Substitutions in a minibinder against a CID domain-containing protein

The target is a CID domain-containing protein from Caenorhabditis japonica.

Target sequence, possibly a single domain: MLLKSAISAGTDEKRVALFYVMNDVVQKAKMKHADMLIPAFQPAVLTAVGIGRKQDKVKLVMKRCIQIFKSRNVFSPASITAMENLLGAF

Starting minibinder: SEEEELEEEIKELEELLELFKQAKEFIQELLKIIDDDDDDDDDDDDEFLKSLKKKVKKSMKAIDKAEKIVKKLLKKAKKKQ

Modelled complex:
């Protein structure tokens, strides 16, 4: 559907909102002890980093999200390192 | 009490199902973004994006399986109520 492509795929603001939804899902999963969801969701989070690193506004949001993941021990250190490397962070 | 513990379990399972639904909706939006970028001239990223797409689909499948398990647990808990 052309309307969906014109509205959703091309705008920075919609991608920023999408990645905030990602962070909300991750934080809720951690708070509710959803042990099955975190490792199942990790490849999708890594993919989101790979997509978002290309746009400066999205990259900034992703950097903030990864810092929160790290401080809360949401993902394994290896997963955090993979995300940071992909984003180009230290 | 055991009844209060059961009510908490049911509430947690229902909240978990809603969270799985949100996670799947996010993954579906990611797949749409990947499909839109697939027509790009940048061939070096094609293999990388293909690998990510495969991992995202695997993630969706794992969440679907977990969701089915939680639905069964929810039915079982409601029968005990």
């Amino acid at each position: 559907m052309l309307l969906k492509s014109a509205i959703s795929a091309g705008t920075d603001e919609k991608r920023v909102a999408l990645f905030y939804v990602m962070n909300d899902v991750v934080q809720k999963a951690k708070m509710k002890h959803a042990d099955m969801l975190i490792p199942a969701f990790q490849p999708a989070v890594l993919t989101a980093v790979g997509i978002g690193r290309k746009q400066d506004k999205v990259k900034l949001v992703m950097k903030r999200c990864i810092q929160i993941f790290k401080s809360r021990n949401v993902f394994s250190p290896a997963s955090i390192t993979a995300m940071e490397n992909l984003l180009g962070a230290f | 009490s055991e009844e209060e513990e059961l009510e908490e379990e049911i509430k947690e399972l229902e909240e978990l199902l809603e969270l799985f639904k949100q996670a799947k909706e996010f993954i579906q939006e990611l797949l749409k973004i990947i499909d839109d970028d697939d027509d790009d001239d940048d061939d070096d990223d094609d293999e990388f994006l293909k690998s990510l797409k495969k991992k995202v689909k695997k993630s969706m499948k794992a969440i679907d399986k977990a969701e089915k398990i939680v639905k069964k647990l929810l039915k079982k808990a409601k029968k005990k109520q």

All structures and outcomes here are model predictions, untested by experiment.

What does Q22V+F26I+D37S do to the starting binder, whose Q22 grazes target D24, V25 and K28, whose F26 lies against target L18, F19, M22 and F41, and whose loop residue D37 brushes target R15?

The step is favored by the calculation and becomes the current lead, the design on which the next substitutions are made. In the binder's first helix, V22 rests on target V25, while I26 gives up target F19 and adds V21 and V25. Binder S37 has no lasting contact. Branched aliphatic side chains may suit this nonpolar patch, though the credit cannot be divided.

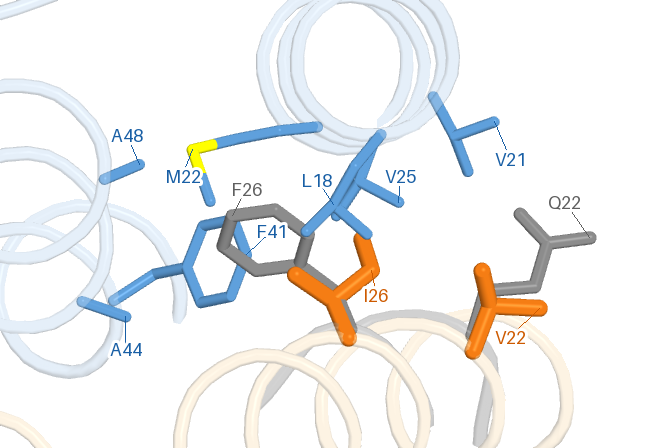
F26I and Q22V, with old side chains gray, new ones orange, and target residues including L18, V21, M22, V25 and F41 blue. In every panel, a dashed line is a polar contact in that particular model; only those that persist from model to model count as bonds in the text.

Binder L19 touches target V25, K28, A29 and L37. In the binder's second helix, F48 meets target G50, R53 and L86, and S59 hydrogen-bonds to the backbone of target A40. How does L19V+F48W+S59K fare?

Predicted affinity is far lower, and the binder cannot be placed reliably. Shortening the leucine, enlarging the ring or replacing a small hydrogen-bonding serine with a long lysine could each be responsible.

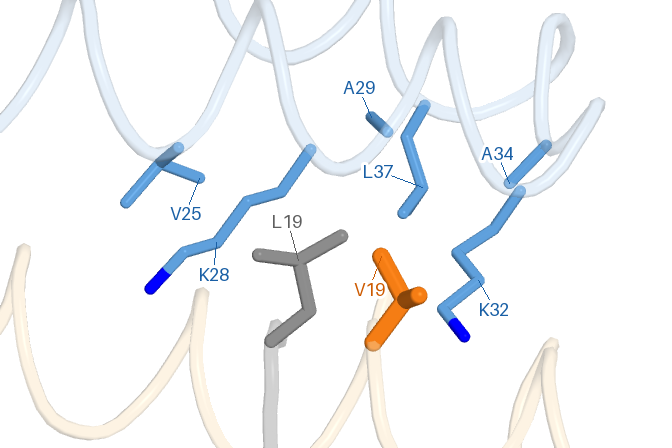
L19V beside target V25, K28, A29 and L37.

What follows from A23L+S37W+F48T, when binder A23 sits against target F41, binder S37 has no regular partner, and binder F48 touches target G50, R53 and L86?

The predicted effect is strongly negative, leaving no dependable model of the complex. Leucine may be too large for the space beside target F41, but the other substitutions cannot be excluded.

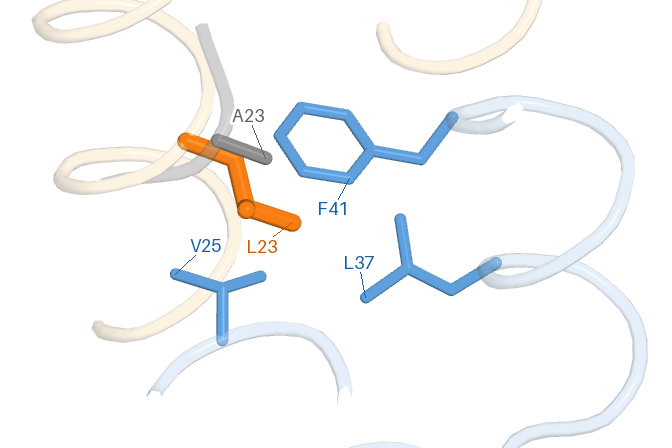
A23L overlaid on the earlier pose, with target V25, L37 and F41.

Binder I27, in the first helix, contacts target F41 and A44. What does I27F do?

It is predicted to strengthen binding and joins the current lead. F27 keeps the same partners, so the broader ring probably fills this hydrophobic space more fully. Contacts also shift elsewhere: binder F20 gains target M36 and binder L52 gains target L46, while binder F48 loses target G50 and R53.

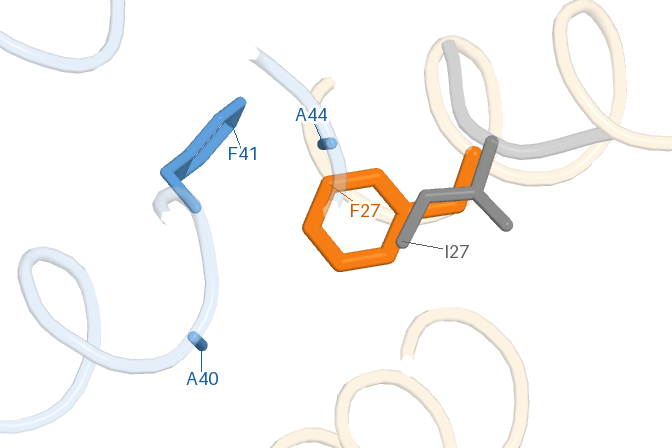
I27F with target A40, F41 and A44.

How does a ring fare in L19Y, where the binder's leucine lies among target V25, K28, A29 and L37?

It is strongly disfavored by the calculation, and no trustworthy binding arrangement emerges. As the only substitution, it shows that position 19 is sensitive. A rigid, hydroxyl-tipped ring probably cannot fit where leucine does.

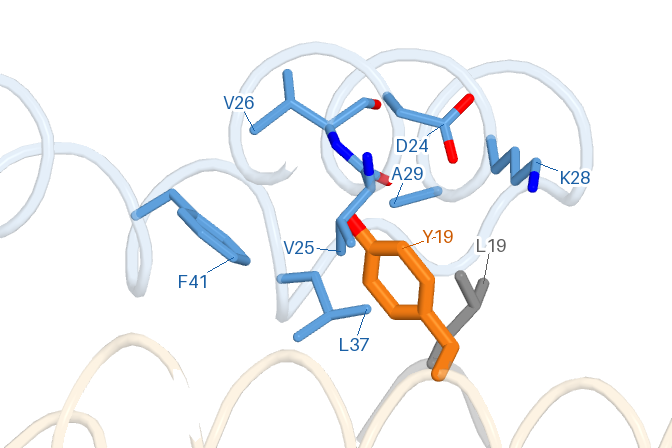
L19Y superimposed on the earlier pose, near target V25, K28, A29 and L37.

In the binder's first helix, E3 has no stable contact, F20 touches target M36 and L37, and V22 touches target V25. What is the effect of E3A+F20Y+V22R?

Predicted affinity is higher, and all three substitutions enter the current lead. Binder Y20 retains the phenylalanine's partners. Binder R22 still leans on target V25 and adds a salt bridge to target D24, despite the nearby positive charge of target K28. That bridge is a plausible source of the gain, although V22R is not tested alone.

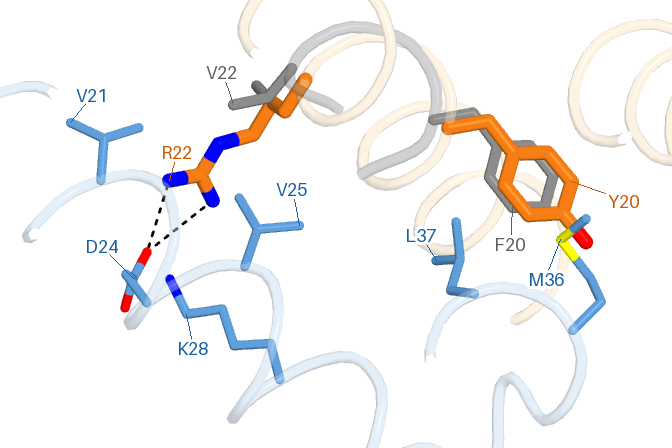
V22R and F20Y with target D24, V25, K28, M36 and L37.

What happens with Y20W+A23V+A66V, given that binder Y20 covers target M36 and L37, binder A23 meets target F41, and binder A66 meets target M36?

The step is computed to be highly unfavorable, and the binder's position becomes uncertain. Every replacement adds bulk at an existing contact, which suggests crowding without showing where.

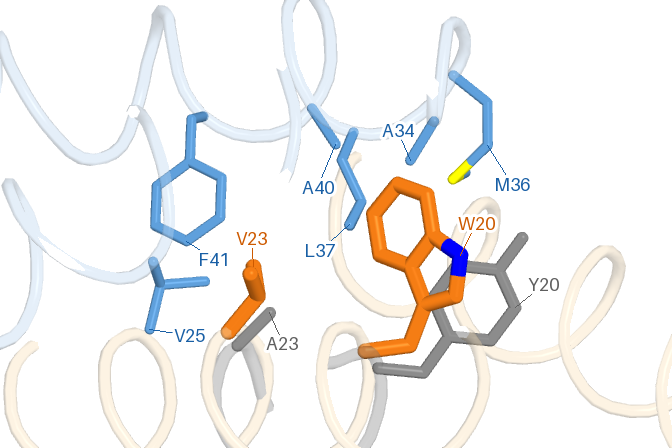
Y20W and A23V overlaid on the earlier pose, with target M36, L37 and F41.

Binder E12 only skims target K32. Does E12D matter?

Predicted affinity is essentially unchanged, and the current lead keeps E12. The shorter aspartate preserves the charge but holds no persistent contact, suggesting that this peripheral touch contributes little.

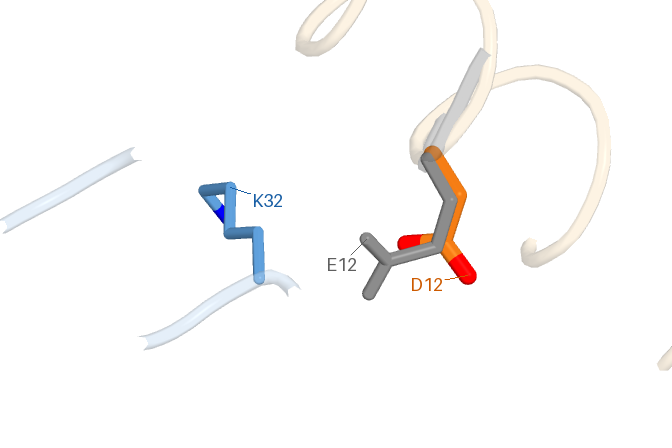
E12D and target K32.

What does S59A do, when the binder's serine rests on target A40 and hydrogen-bonds to its backbone?

It is predicted to weaken binding. Alanine still touches target A40 but has no hydroxyl, so the missing hydrogen bond is the likely cost.

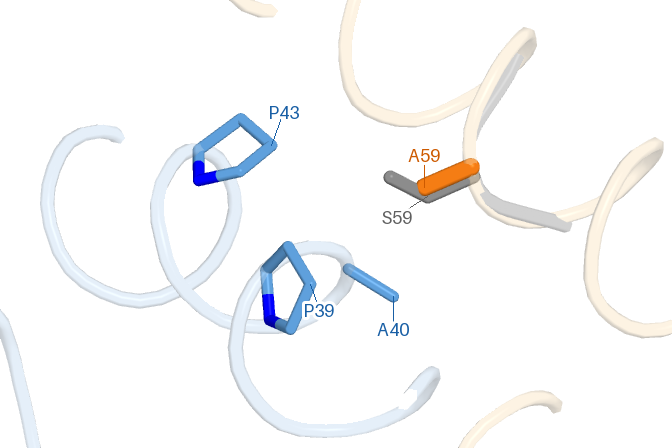
S59A beside target P39, A40 and P43.

Along the binder's first helix, E25 lacks a regular partner, L30 nestles among target L18, A44, T47 and A48, and I33 meets target I51. How does E25V+L30A+I33Q turn out?

The predicted effect is large and negative, with no reliable complex to inspect. Alanine removes most of a well-surrounded side chain and glutamine makes a nonpolar contact polar, so lost hydrophobic packing is a reasonable inference.

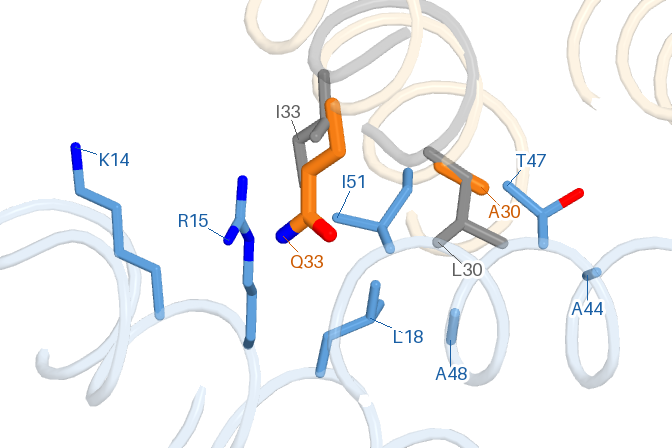
L30A and I33Q with target L18, A44, T47, A48 and I51.

What comes of Y20H, which changes the binder ring lying across target M36 and L37?

Predicted affinity is lower. Binder H20 reaches only target L37, and binder I63 also loses target M36. The smaller, more polar ring seems to cover this patch less well than tyrosine.

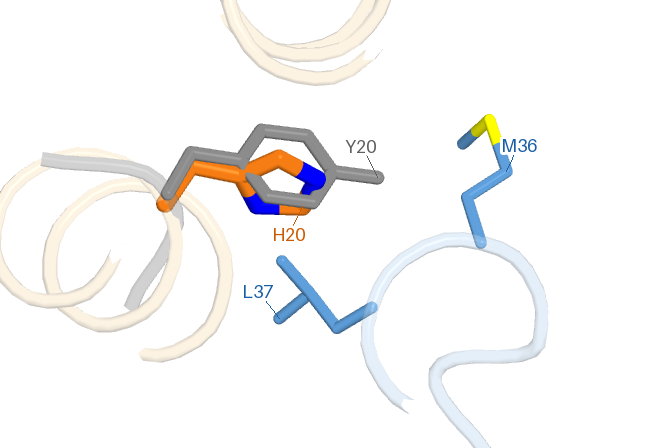
Y20H against target M36 and L37.

In the binder's second helix, V56 rests on target P43, while L49 and K79 make no sustained contact. What does L49V+V56T+K79A do?

It is heavily disfavored by the calculation. Binder T56 only grazes target P43, A44 and T47, and binder D45 loses its salt bridge to target R53. A hydroxyl in place of a methyl may suit this site poorly, though the other substitutions could act through the binder's own fold.

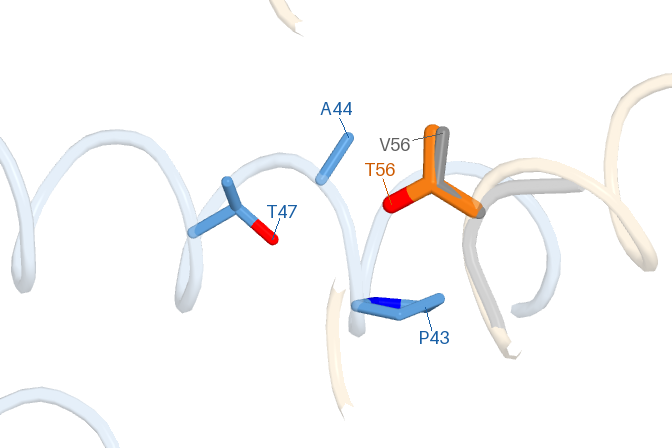
V56T near target P43, A44 and T47.

Binder A66, farther along that helix, touches target M36. What is the result of A66G?

The substitution is computed to be unfavorable. Glycine scarcely reaches target M36, and binder I63 loses that contact too. The alanine methyl probably helps both by packing and by steadying the helix.

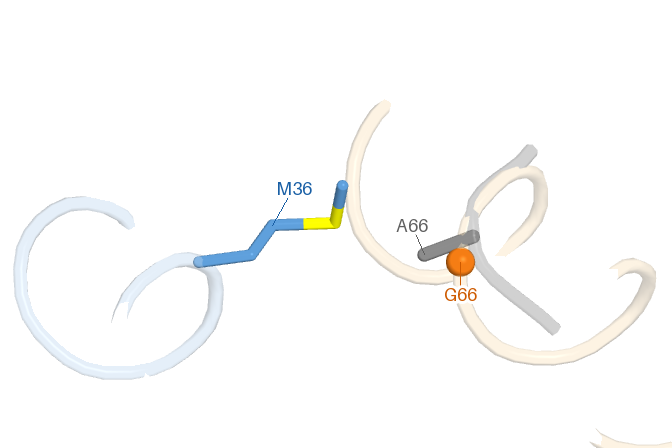
A66G and target M36.

How does I33Y+D41Q+A66I fare, where binder I33 contacts target I51, binder D41 lies in the loop without a fixed partner, and binder A66 contacts target M36?

Predicted affinity is much lower, and the model finds no convincing placement. Tyrosine or isoleucine may overfill its site, but there are no contacts to settle the cause.

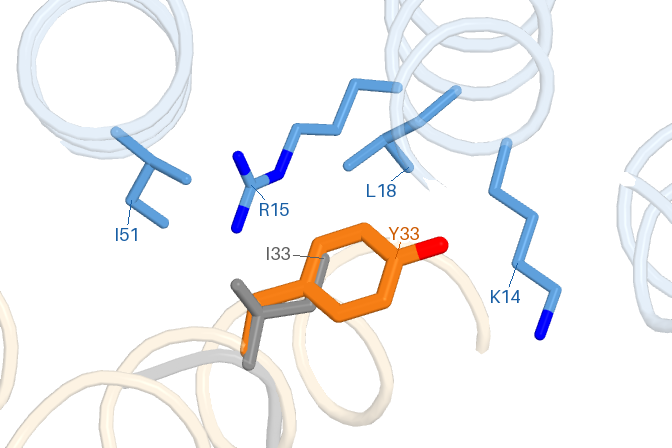
I33Y with target K14, R15, L18 and I51.

The binder's second helix sets L52 against target L46 and T47, K55 against target P43, and I63 against target M36, L37 and A40. What does L52I+K55L+I63M bring?

It is predicted to weaken binding greatly, leaving the bound arrangement unresolved. All the new residues are hydrophobic, so side-chain shape may matter here as well as nonpolar character. No single substitution can be blamed.

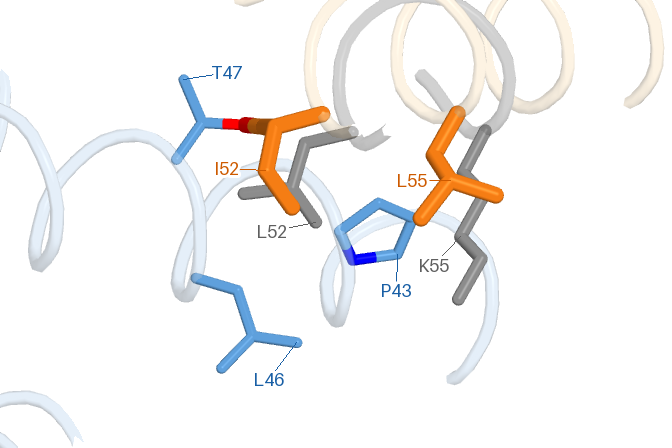
L52I and K55L beside target P43, L46 and T47.

Binder L16 brushes target A34, binder L19 now rests on target K28, and binder L30 contacts target L18, A44, T47 and A48. What happens with L16R+L19E+L30I?

The step is computed to be very unfavorable and yields no credible complex. Glutamate could in principle pair with target K28, but burying a charge where leucine sat may cost more. Isoleucine's different branching could also disturb the fit at position 30.

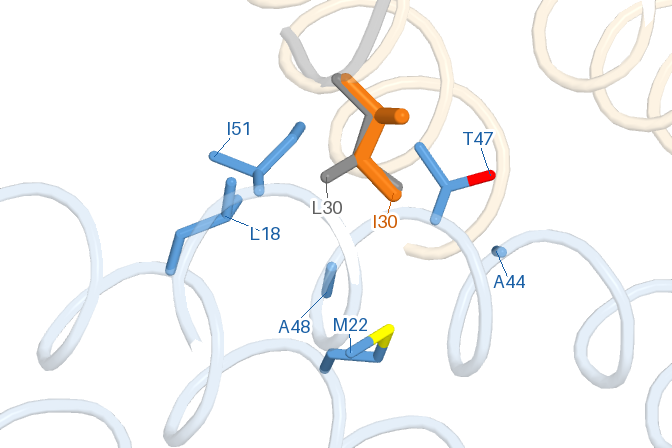
L30I superimposed on the earlier pose, among target L18, A44, T47 and A48.

Binder F48 lies against target L86. What difference does F48Y make?

The predicted effect is about neutral, so F48 stays in the current lead. Tyrosine keeps the contact with target L86, and its hydroxyl apparently neither helps nor interferes.

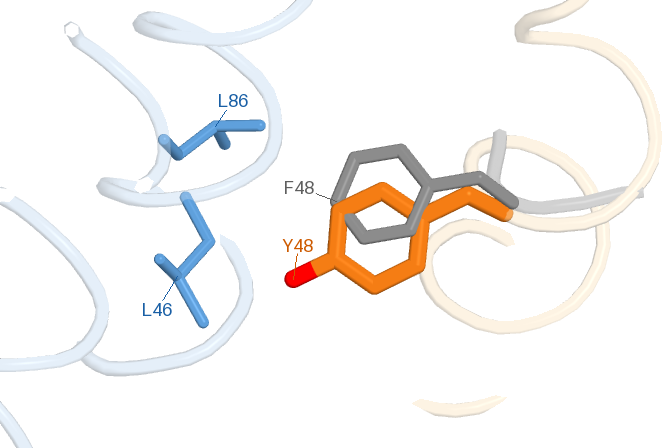
F48Y with target L46 and L86.

What does E15R+L19W+R22H do, when binder E15 and R22 form salt bridges with target K32 and D24 respectively, and binder L19 touches target K28?

Predicted affinity is sharply lower, with no secure placement of the binder. Arginine would face a like charge at target K32, mostly neutral histidine would pair poorly with target D24, and tryptophan may be too bulky. Any of these could contribute.

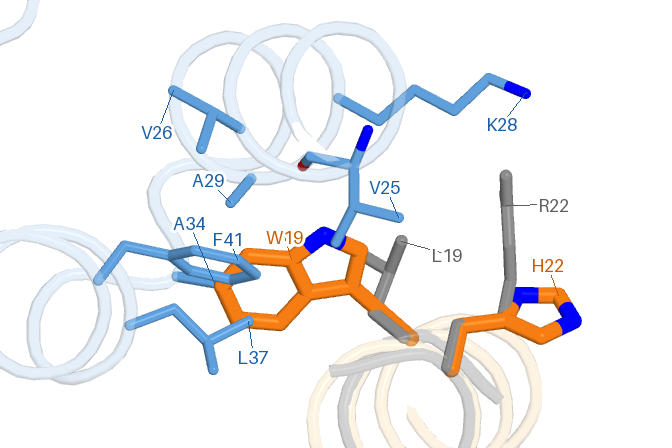
L19W and R22H overlaid on the earlier pose, with target V25, K28, A29 and L37.

Binder L16 lightly touches target A34, binder K55 lies on target P43, and binder I63 spans target M36, L37 and A40. How does L16R+K55R+I63L compare with the current lead?

It is disfavored by the calculation. Binder R55 keeps target P43 and adds a hydrogen bond to target Q42, but binder L63 misses target A40 and binder R16 finds no lasting partner. The new bond apparently does not offset the losses.

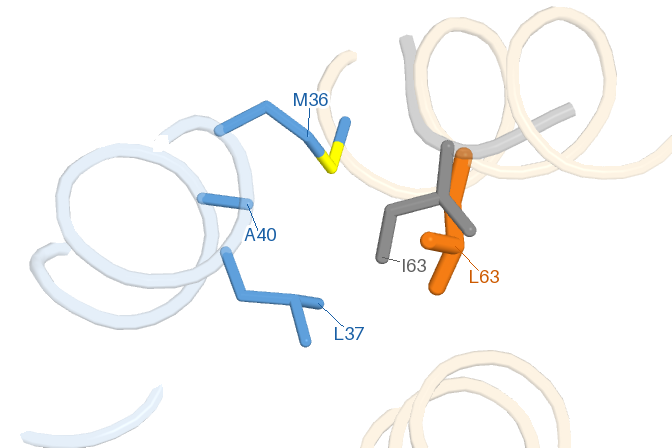
I63L beside target M36, L37 and A40.

The best design overall comes from the sixth step and carries E3A+F20Y+Q22R+F26I+I27F+D37S relative to the start. Its predicted affinity is far higher, and its interface is modelled with confidence.

Its sequence is: SEAEELEEEIKELEELLELYKRAKEIFQELLKIIDDSDDDDDDDDDEFLKSLKKKVKKSMKAIDKAEKIVKKLLKKAKKKQ

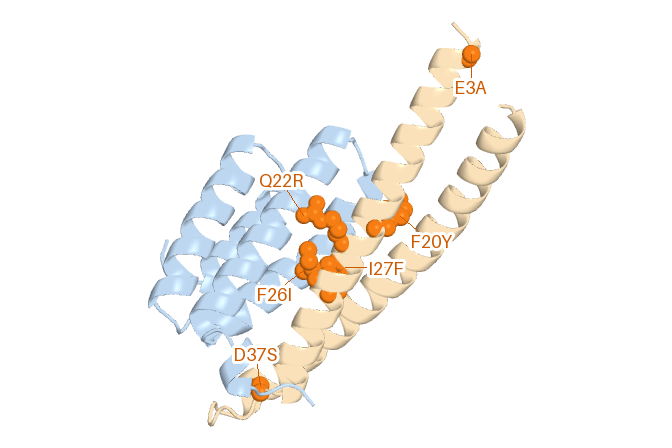
The whole final complex, with the target pale blue, the binder pale orange and side chains that differ from the start as orange spheres.

The predictions favor a binder that lays closely fitted hydrophobic side chains along this target's helices. The binder's first helix supplies I26 against target L18, V21, M22, V25 and F41, and L30 against target L18, A44, T47 and A48. Phenylalanine at 27, on target F41 and A44, is the one gain traced to a single substitution. Leucine is preferred at binder position 19, and tyrosine over histidine at 20. The binder's second helix adds nonpolar L52, V56, I63 and A66, and accepts either phenylalanine or tyrosine at 48.

Among polar contacts, the calculation favors serine at binder position 59, bonded to the backbone of target A40. The best design also pairs binder E15 with target K32, binder R22 with target D24, and binder D45 with target R53 and K54, though none of these bridges is tested alone.

The clearest changes to avoid are tyrosine at binder position 19, histidine at 20, alanine at 59 and glycine at 66. With less certainty, because they come in combinations, the predictions also discourage enlarging binder A23 or A66, shrinking or reshaping binder L30, and placing polar or charged side chains at the hydrophobic contacts.